User: The target is the C-terminal domain of glutathione S-transferase U25 from Arabidopsis thaliana.

Target sequence: DPYQRAQAKFWGDFIDKKVYASARLIWGAKGEEHEAGKKEFIEILKTLESELGDKTYFGGETFGYVDIALIGFYSWFEAYEKFGSFSIEAECPKLIAWGKRCVERESVAKSLPDSEKIIKF

Starting nanobody, numbered sequentially: EVQLLESGGGEVQPGGSLRLSCAASGFTVEDYIMHWYRQAPGKQREWVSTILFLGTTVYASSVKGRFTISRDNAKNTLYLQMSSLRAEDTAVYYCAKDKPRGPYPYLEYYWGQGTLVTVKP

Here is the predicted structure of the unmutated complex.
Amino acid sequence: DPYQRAQAKFWGDFIDKKVYASARLIWGAKGEEHEAGKKEFIEILKTLESELGDKTYFGGETFGYVDIALIGFYSWFEAYEKFGSFSIEAECPKLIAWGKRCVERESVAKSLPDSEKIIKF
Amino acid sequence: EVQLLESGGGEVQPGGSLRLSCAASGFTVEDYIMHWYRQAPGKQREWVSTILFLGTTVYASSVKGRFTISRDNAKNTLYLQMSSLRAEDTAVYYCAKDKPRGPYPYLEYYWGQGTLVTVKP
């Protein structure tokens, strides 16, 4: 379906550009730039949570392209929370539930770095 | 493919004003975090200002209240309005676009060639 392919490309591009860049400010910036980056990161995740809605995955009943794009960042969520001193679960509980569903898949679990190793990094 | 062309630099008296422009091509300015940096002779390049995806602006303390970053999405152009200029603002000013590189917080930018601002003593 061309419409569904265009939607997946849009959200994949959205994730690659905006989640990455705002998360980077949580790690790499200080002062007002850090706080602004954190604020925008939270709003970007809320936008994604709204797109997820009540679906099991971003692809609906199936794990799809958009899910693949975002799940790579999920392993880093705990690190972002530590460096930014905030809770993603408090802000975006459906995304956390989504991430937990995704990592129950053996192929995803084997592909993600251990969150404990990311935090010690 | 990505190109950033700064303009608007020149000589100005202390207390004067200049407006710098950064014409962008190969990407849409609105889709990326954009920055201004500057480099005075013999010094390291220093951060000046950032505009984030949702329009949040942040500034280095040395320029806060005097400089304003903005963008015009119709012209695909980033601006830096500088006022109350001081001798220490003399520098080559660069606009910069984030270069996303996965979830790891590695800060890379595309840079323009710069525009010289000279504030006379």

All structures and effects on binding are computational predictions, not measurements.

What do Glu30Trp, Ile33Ser, Val58His and Gly102Leu do to the nanobody?

Model: The starting nanobody has no reliable placement on the target, so the old residues have no assignable contacts. This design ranks worse. Its placement is also uncertain, leaving the loss unexplained, and the start remains the template.

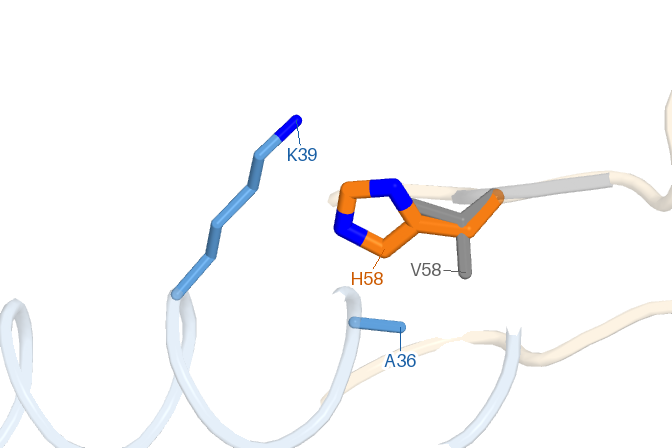
Val58His near target Ala36 and Lys39, with the old binder overlaid on the new pose, the old side chain gray, the new one orange and target residues blue. Throughout, dashed lines are the polar contacts of just the one model drawn; a bond that most other predictions lack is treated as absent in the text.

User: What about Pro100Val, Arg101Glu and Tyr104Ser in CDR3?

Model: Their original contacts are likewise unknown. Predicted affinity is about the same, no dependable pose emerges, and the template stays.

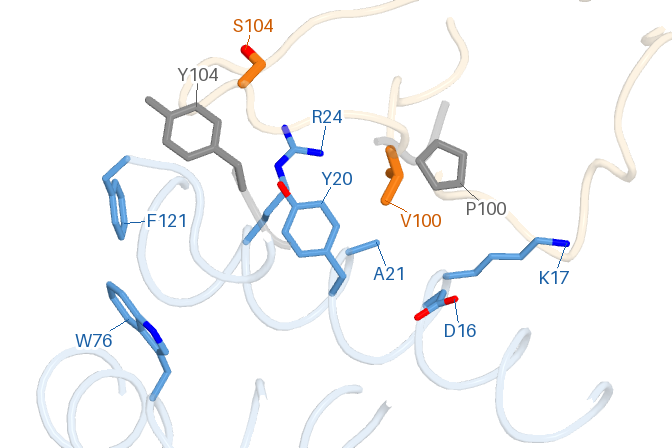
Pro100Val and Tyr104Ser with target Tyr20, Arg24, Trp76 and Phe121.

User: And Thr50Asn in CDR2, with Arg101Trp and Tyr104Leu in CDR3?

Model: Again, the old residues have no known partners. The design comes out ahead in the prediction and becomes the template. It adopts a defined pose: Asn50 hydrogen-bonds to target Glu33, Trp101 rests against target Tyr20, and Leu104 has no consistent partner. Either contact may help, but the three mutations cannot be separated.

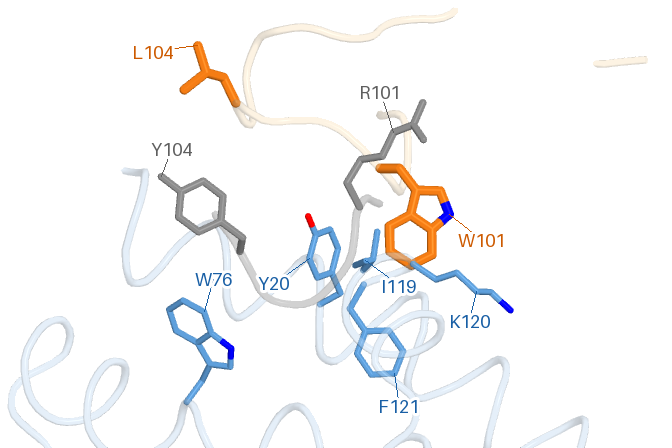
Arg101Trp and Tyr104Leu with target Tyr20, Trp76 and Phe121.

User: How do Val58Ala, Pro100Lys and Trp101Glu fare?

Model: Val58 in CDR2 lies against target Glu32 and Glu33, while Pro100 grazes the target's Tyr20, where Trp101 rests. The modelled interface improves, making this the new template.

Ala58 keeps both glutamate contacts, Lys100 reaches target Asp16, and Glu101 only brushes target Tyr20. Binder Ile33 now meets target Ala21, and binder Trp47 and Asn50 press against target Glu33, although binder Asp31 loses its salt bridge to target Lys18. The smaller alanine may let its neighbours settle closer, and lysine plausibly suits the acidic aspartate.

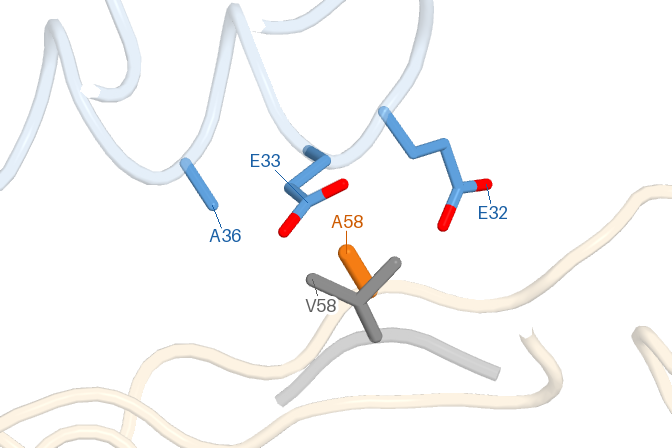
Val58Ala with target Glu32, Glu33 and Ala36.

User: What happens with Asn50Thr, Phe53Thr and Ala58Val, all in CDR2?

Model: Asn50 hydrogen-bonds to target Glu33, and Ala58 touches target Glu32 and Glu33. Phe53 lies against target Lys18 and Ala21, its backbone bonded to target Glu40. Predicted affinity is lower, so the template is unchanged.

Thr50 and Val58 preserve their predecessors' contacts, but Thr53 keeps only the backbone bond. Nearby contacts shift, with binder Trp47, Thr56 and Tyr59 each losing one while others form. Losing the ring's packing or adding bulk at position 58 could be responsible.

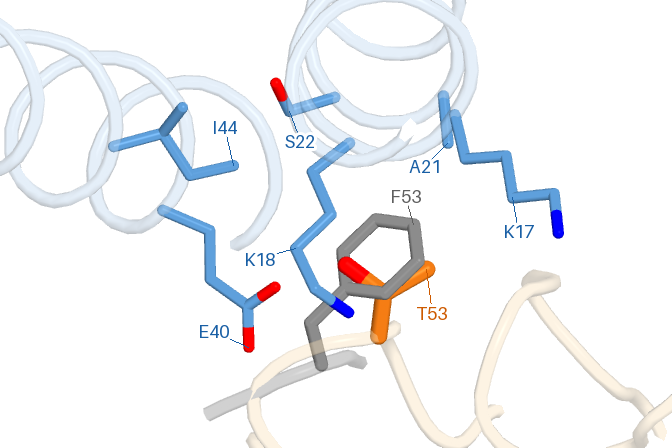
Phe53Thr with target Lys18, Ala21, Glu40 and Ile44.

User: What about Asp31Glu, Phe53His and Pro103Met?

Model: Asp31 in CDR1 forms a salt bridge with target Lys17, Phe53 covers target Lys18 and Ala21, and Pro103 skims target Tyr20. This design probably ranks worse and is not carried forward.

Glu31 retains the salt bridge, and Met103 makes the same faint contact as proline. His53 keeps target Lys18 and the backbone bond but loses target Ala21. Binder Leu104 gains target Tyr80, while binder Ile33 and Pro105 lose target Leu25 and Trp27, respectively. A smaller, more polar ring may cover the alanine's methyl group less well.

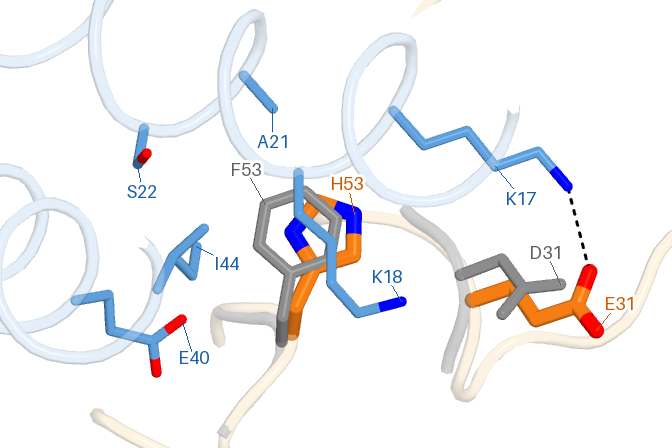
Phe53His and Asp31Glu with target Lys17, Lys18, Ala21 and Glu40.

User: How about Asn50Thr, Asp98Trp, Pro105Phe and Tyr106Gly?

Model: Asn50 bonds to target Glu33. In CDR3, Asp98 forms a salt bridge with target Arg24, Pro105 touches target Trp27 and Phe121, and Tyr106 has no regular partner. Predicted affinity is higher, and all four mutations enter the template.

Trp98 spreads across target Tyr20, Ala21 and Arg24. Thr50 maintains the hydrogen bond to target Glu33, and binder His35 adds another. Phe105 touches only target Phe121, and Gly106 makes no lasting contact. Covering this helix with a broad indole ring may be worth more than the salt bridge, though tryptophan's contribution is not isolated.

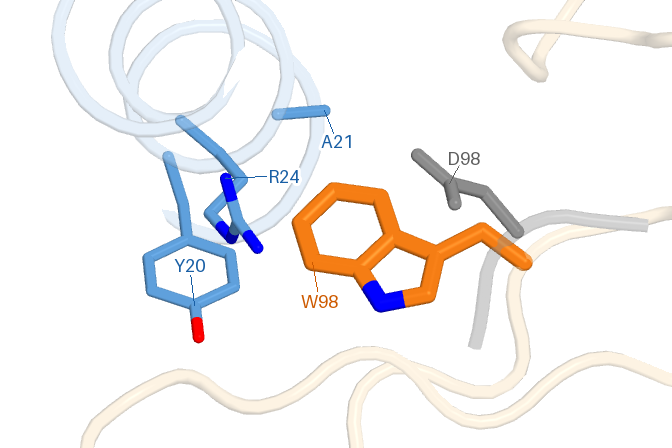
Asp98Trp with target Tyr20, Ala21 and Arg24.

User: What do Phe53Tyr, Leu54Thr, Thr57Arg and Tyr59His do in CDR2?

Model: Phe53 now touches target Lys18, Ala21 and Ile44, and Leu54 lies against target Glu40 and Glu43; both backbones bond to that Glu40. Thr57 grazes target Glu32 and Ala36, and Tyr59's backbone bonds to target Glu32.

The design ranks far worse, and the template holds. No trustworthy pose remains to show why, though changing this closely fitted loop may disturb both its packing and its backbone bonds.

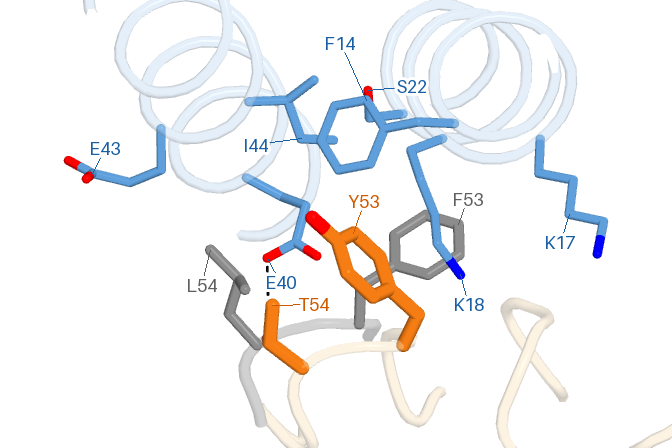
Phe53Tyr and Leu54Thr with target Lys18, Glu40, Glu43 and Ile44.

User: And Tyr32Ala, Pro103Phe and Phe105Pro?

Model: Tyr32 in CDR1 leans on target Lys17, Phe105 meets target Phe121, and Pro103 has no stable contact. The prediction comes out about level, so the template stays.

Ala32 and Pro105 lose those contacts, while Phe103 nestles against target Tyr20, Phe73 and Glu116. Binder Trp98 trades target Tyr20 for Leu25, and binder Glu101 gains a backbone bond to that tyrosine. The gains may offset the losses.

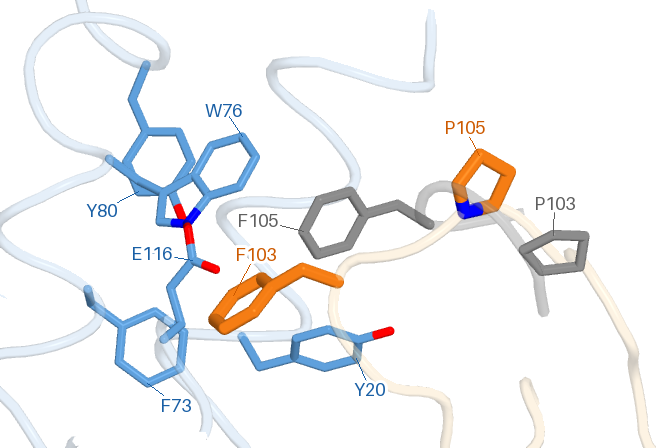
Pro103Phe and Phe105Pro with target Tyr20, Phe73 and Glu116, the old binder overlaid on the new pose.

User: What if Tyr32Ala and Phe105Pro come with Trp98Asp and Lys100Asn?

Model: Tyr32 and Phe105 touch target Lys17 and Phe121, respectively. Trp98 covers target Tyr20, Ala21 and Arg24, while Lys100 touches that tyrosine and bonds to target Asp16's backbone. The modelled interface deteriorates, and these mutations are dropped.

Asp98 regains the salt bridge to target Arg24. Asn100 bonds to target Arg24 and the Lys17 backbone, Pro105 meets target Arg24, Leu25 and Gly28, and CDR3 adds backbone bonds. However, Ala32 is disengaged, and binder Ile33 and His35 lose their contacts. Since Tyr32Ala and Phe105Pro are tolerated alongside Pro103Phe, suspicion falls on positions 98 and 100, or on the absence of that compensating ring.

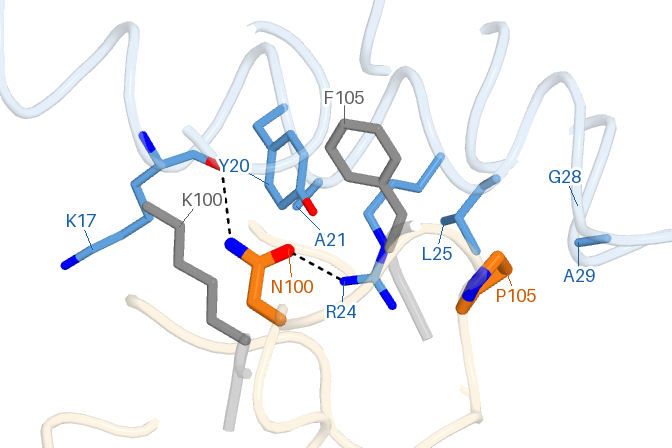
Lys100Asn and Phe105Pro with target Lys17, Tyr20, Arg24 and Leu25.

User: How do Thr50His, Gly55Asn and Leu104Met compare?

Model: Thr50 sits against target Glu33 and hydrogen-bonds to it, Gly55's backbone bonds to target Glu40, and Leu104 touches target Phe121. Predicted affinity is far lower, leaving the template in place. The pose is too uncertain to assign contacts. Histidine may be too bulky where threonine and asparagine fit, or the CDR2 turn may need glycine's flexibility.

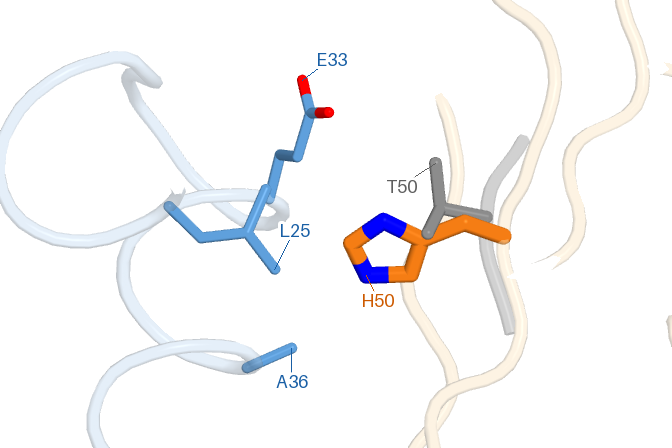
Thr50His with target Leu25, Glu33 and Ala36.

User: What about Phe53Asp, Lys100Asn and Phe105Arg?

Model: Phe53 contacts target Lys18, Ala21 and Ile44, Lys100 engages target Asp16 and Tyr20, and Phe105 meets target Phe121. The design ranks about the same and does not replace the template.

Asp53 keeps only target Lys18 and the backbone bond to target Glu40. Asn100 disengages, but Arg105 takes over the lysine's partners and forms a salt bridge with target Asp16. Binder Leu54 picks up target Ile44, among other shifts. These replacements may compensate, and aspartate may suit the nearby target lysine, so a ring at position 53 appears dispensable in this combination.

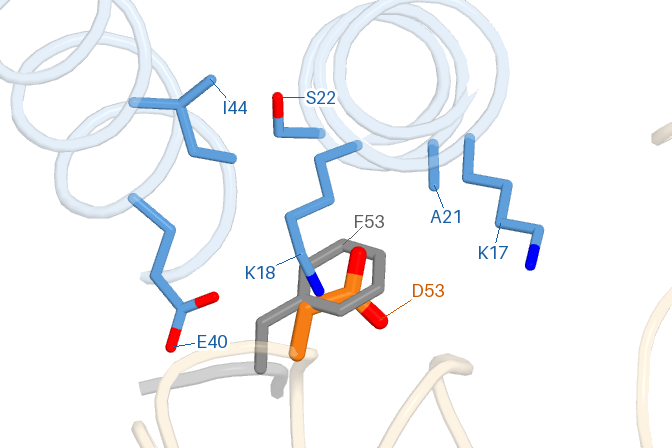
Phe53Asp with target Lys18, Ala21, Glu40 and Ile44.

User: What follows from Asp31Ile, Ile33Tyr, Leu104Val and Phe105Leu?

Model: In CDR1, Asp31 now only brushes target Lys17, while Ile33 fits against target Ala21 and Leu25. Leu104 and Phe105 share target Phe121. The design comes out far behind in the prediction and is set aside. It has no reliable pose to interpret, but tyrosine could crowd the hydrophobic patch that isoleucine fills.

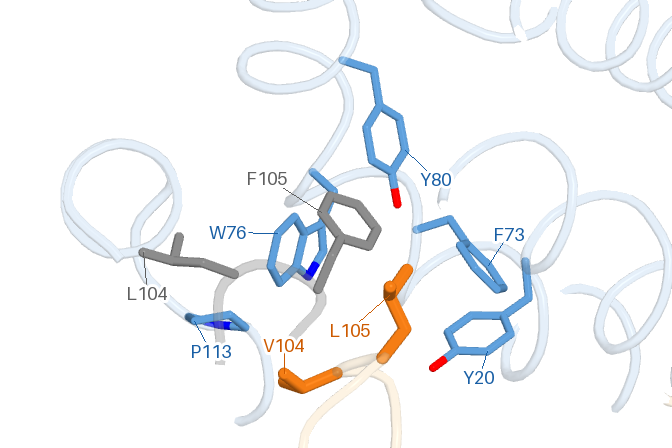
Phe105Leu and Leu104Val with target Tyr20, Phe73, Trp76 and Tyr80, the old binder overlaid on the new pose.

User: And Leu52Trp, Ala58Lys, Tyr59Asn and Lys100Ile?

Model: Leu52 in CDR2 sits among target Leu25, Ala36 and Glu40. Ala58 touches target Glu32 and Glu33, Tyr59's backbone bonds to target Glu32, and Lys100 engages target Asp16 and Tyr20. The modelled interface deteriorates sharply, so the template stands. New contacts cannot be trusted, although large side chains at positions 52 and 58 could push CDR2 off the helices.

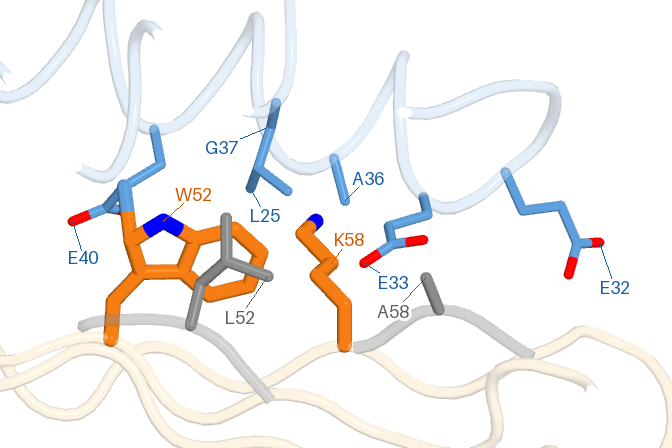
Leu52Trp and Ala58Lys with target Leu25, Glu32, Glu33, Ala36 and Glu40.

User: Which design is best overall, and what does this target want?

Model: The current template, which ranks far better than the start and has a moderately confident predicted interface. It carries Val58Ala, Asp98Trp, Pro100Lys, Arg101Glu, Tyr104Leu, Pro105Phe and Tyr106Gly.

Final sequence: EVQLLESGGGEVQPGGSLRLSCAASGFTVEDYIMHWYRQAPGKQREWVSTILFLGTTAYASSVKGRFTISRDNAKNTLYLQMSSLRAEDTAVYYCAKWKKEGPLFGLEYYWGQGTLVTVKP

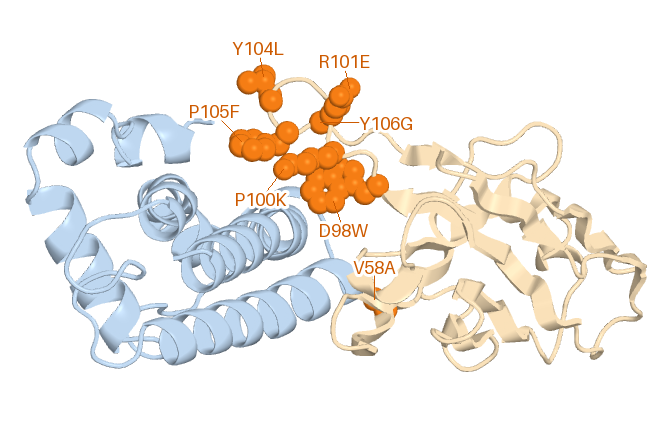
The whole final complex, with the target pale blue, the binder pale orange and side chains that differ from the start as orange spheres.

The predictions favor hydrophobic cover over the target's helical face at Tyr20, Ala21, Arg24 and Leu25, supplied by aliphatic side chains at binder positions 33 and 52 and a broad aromatic at 98. They also favor hydrogen-bond partners for the target's glutamates: binder His35 and a small polar residue at 50 for Glu33, and the backbone of binder residues 53 to 56 for Glu40. Phenylalanine suits binder position 53, though aspartate is tolerated in one combination. CDR3 is more adaptable, with a basic residue at either 100 or 105 able to reach target Asp16.

The changes to avoid, judging from mutations made in groups, are added bulk at binder positions 33, 50, 52 and 58, replacement of Gly55, and extensive rewriting of CDR2.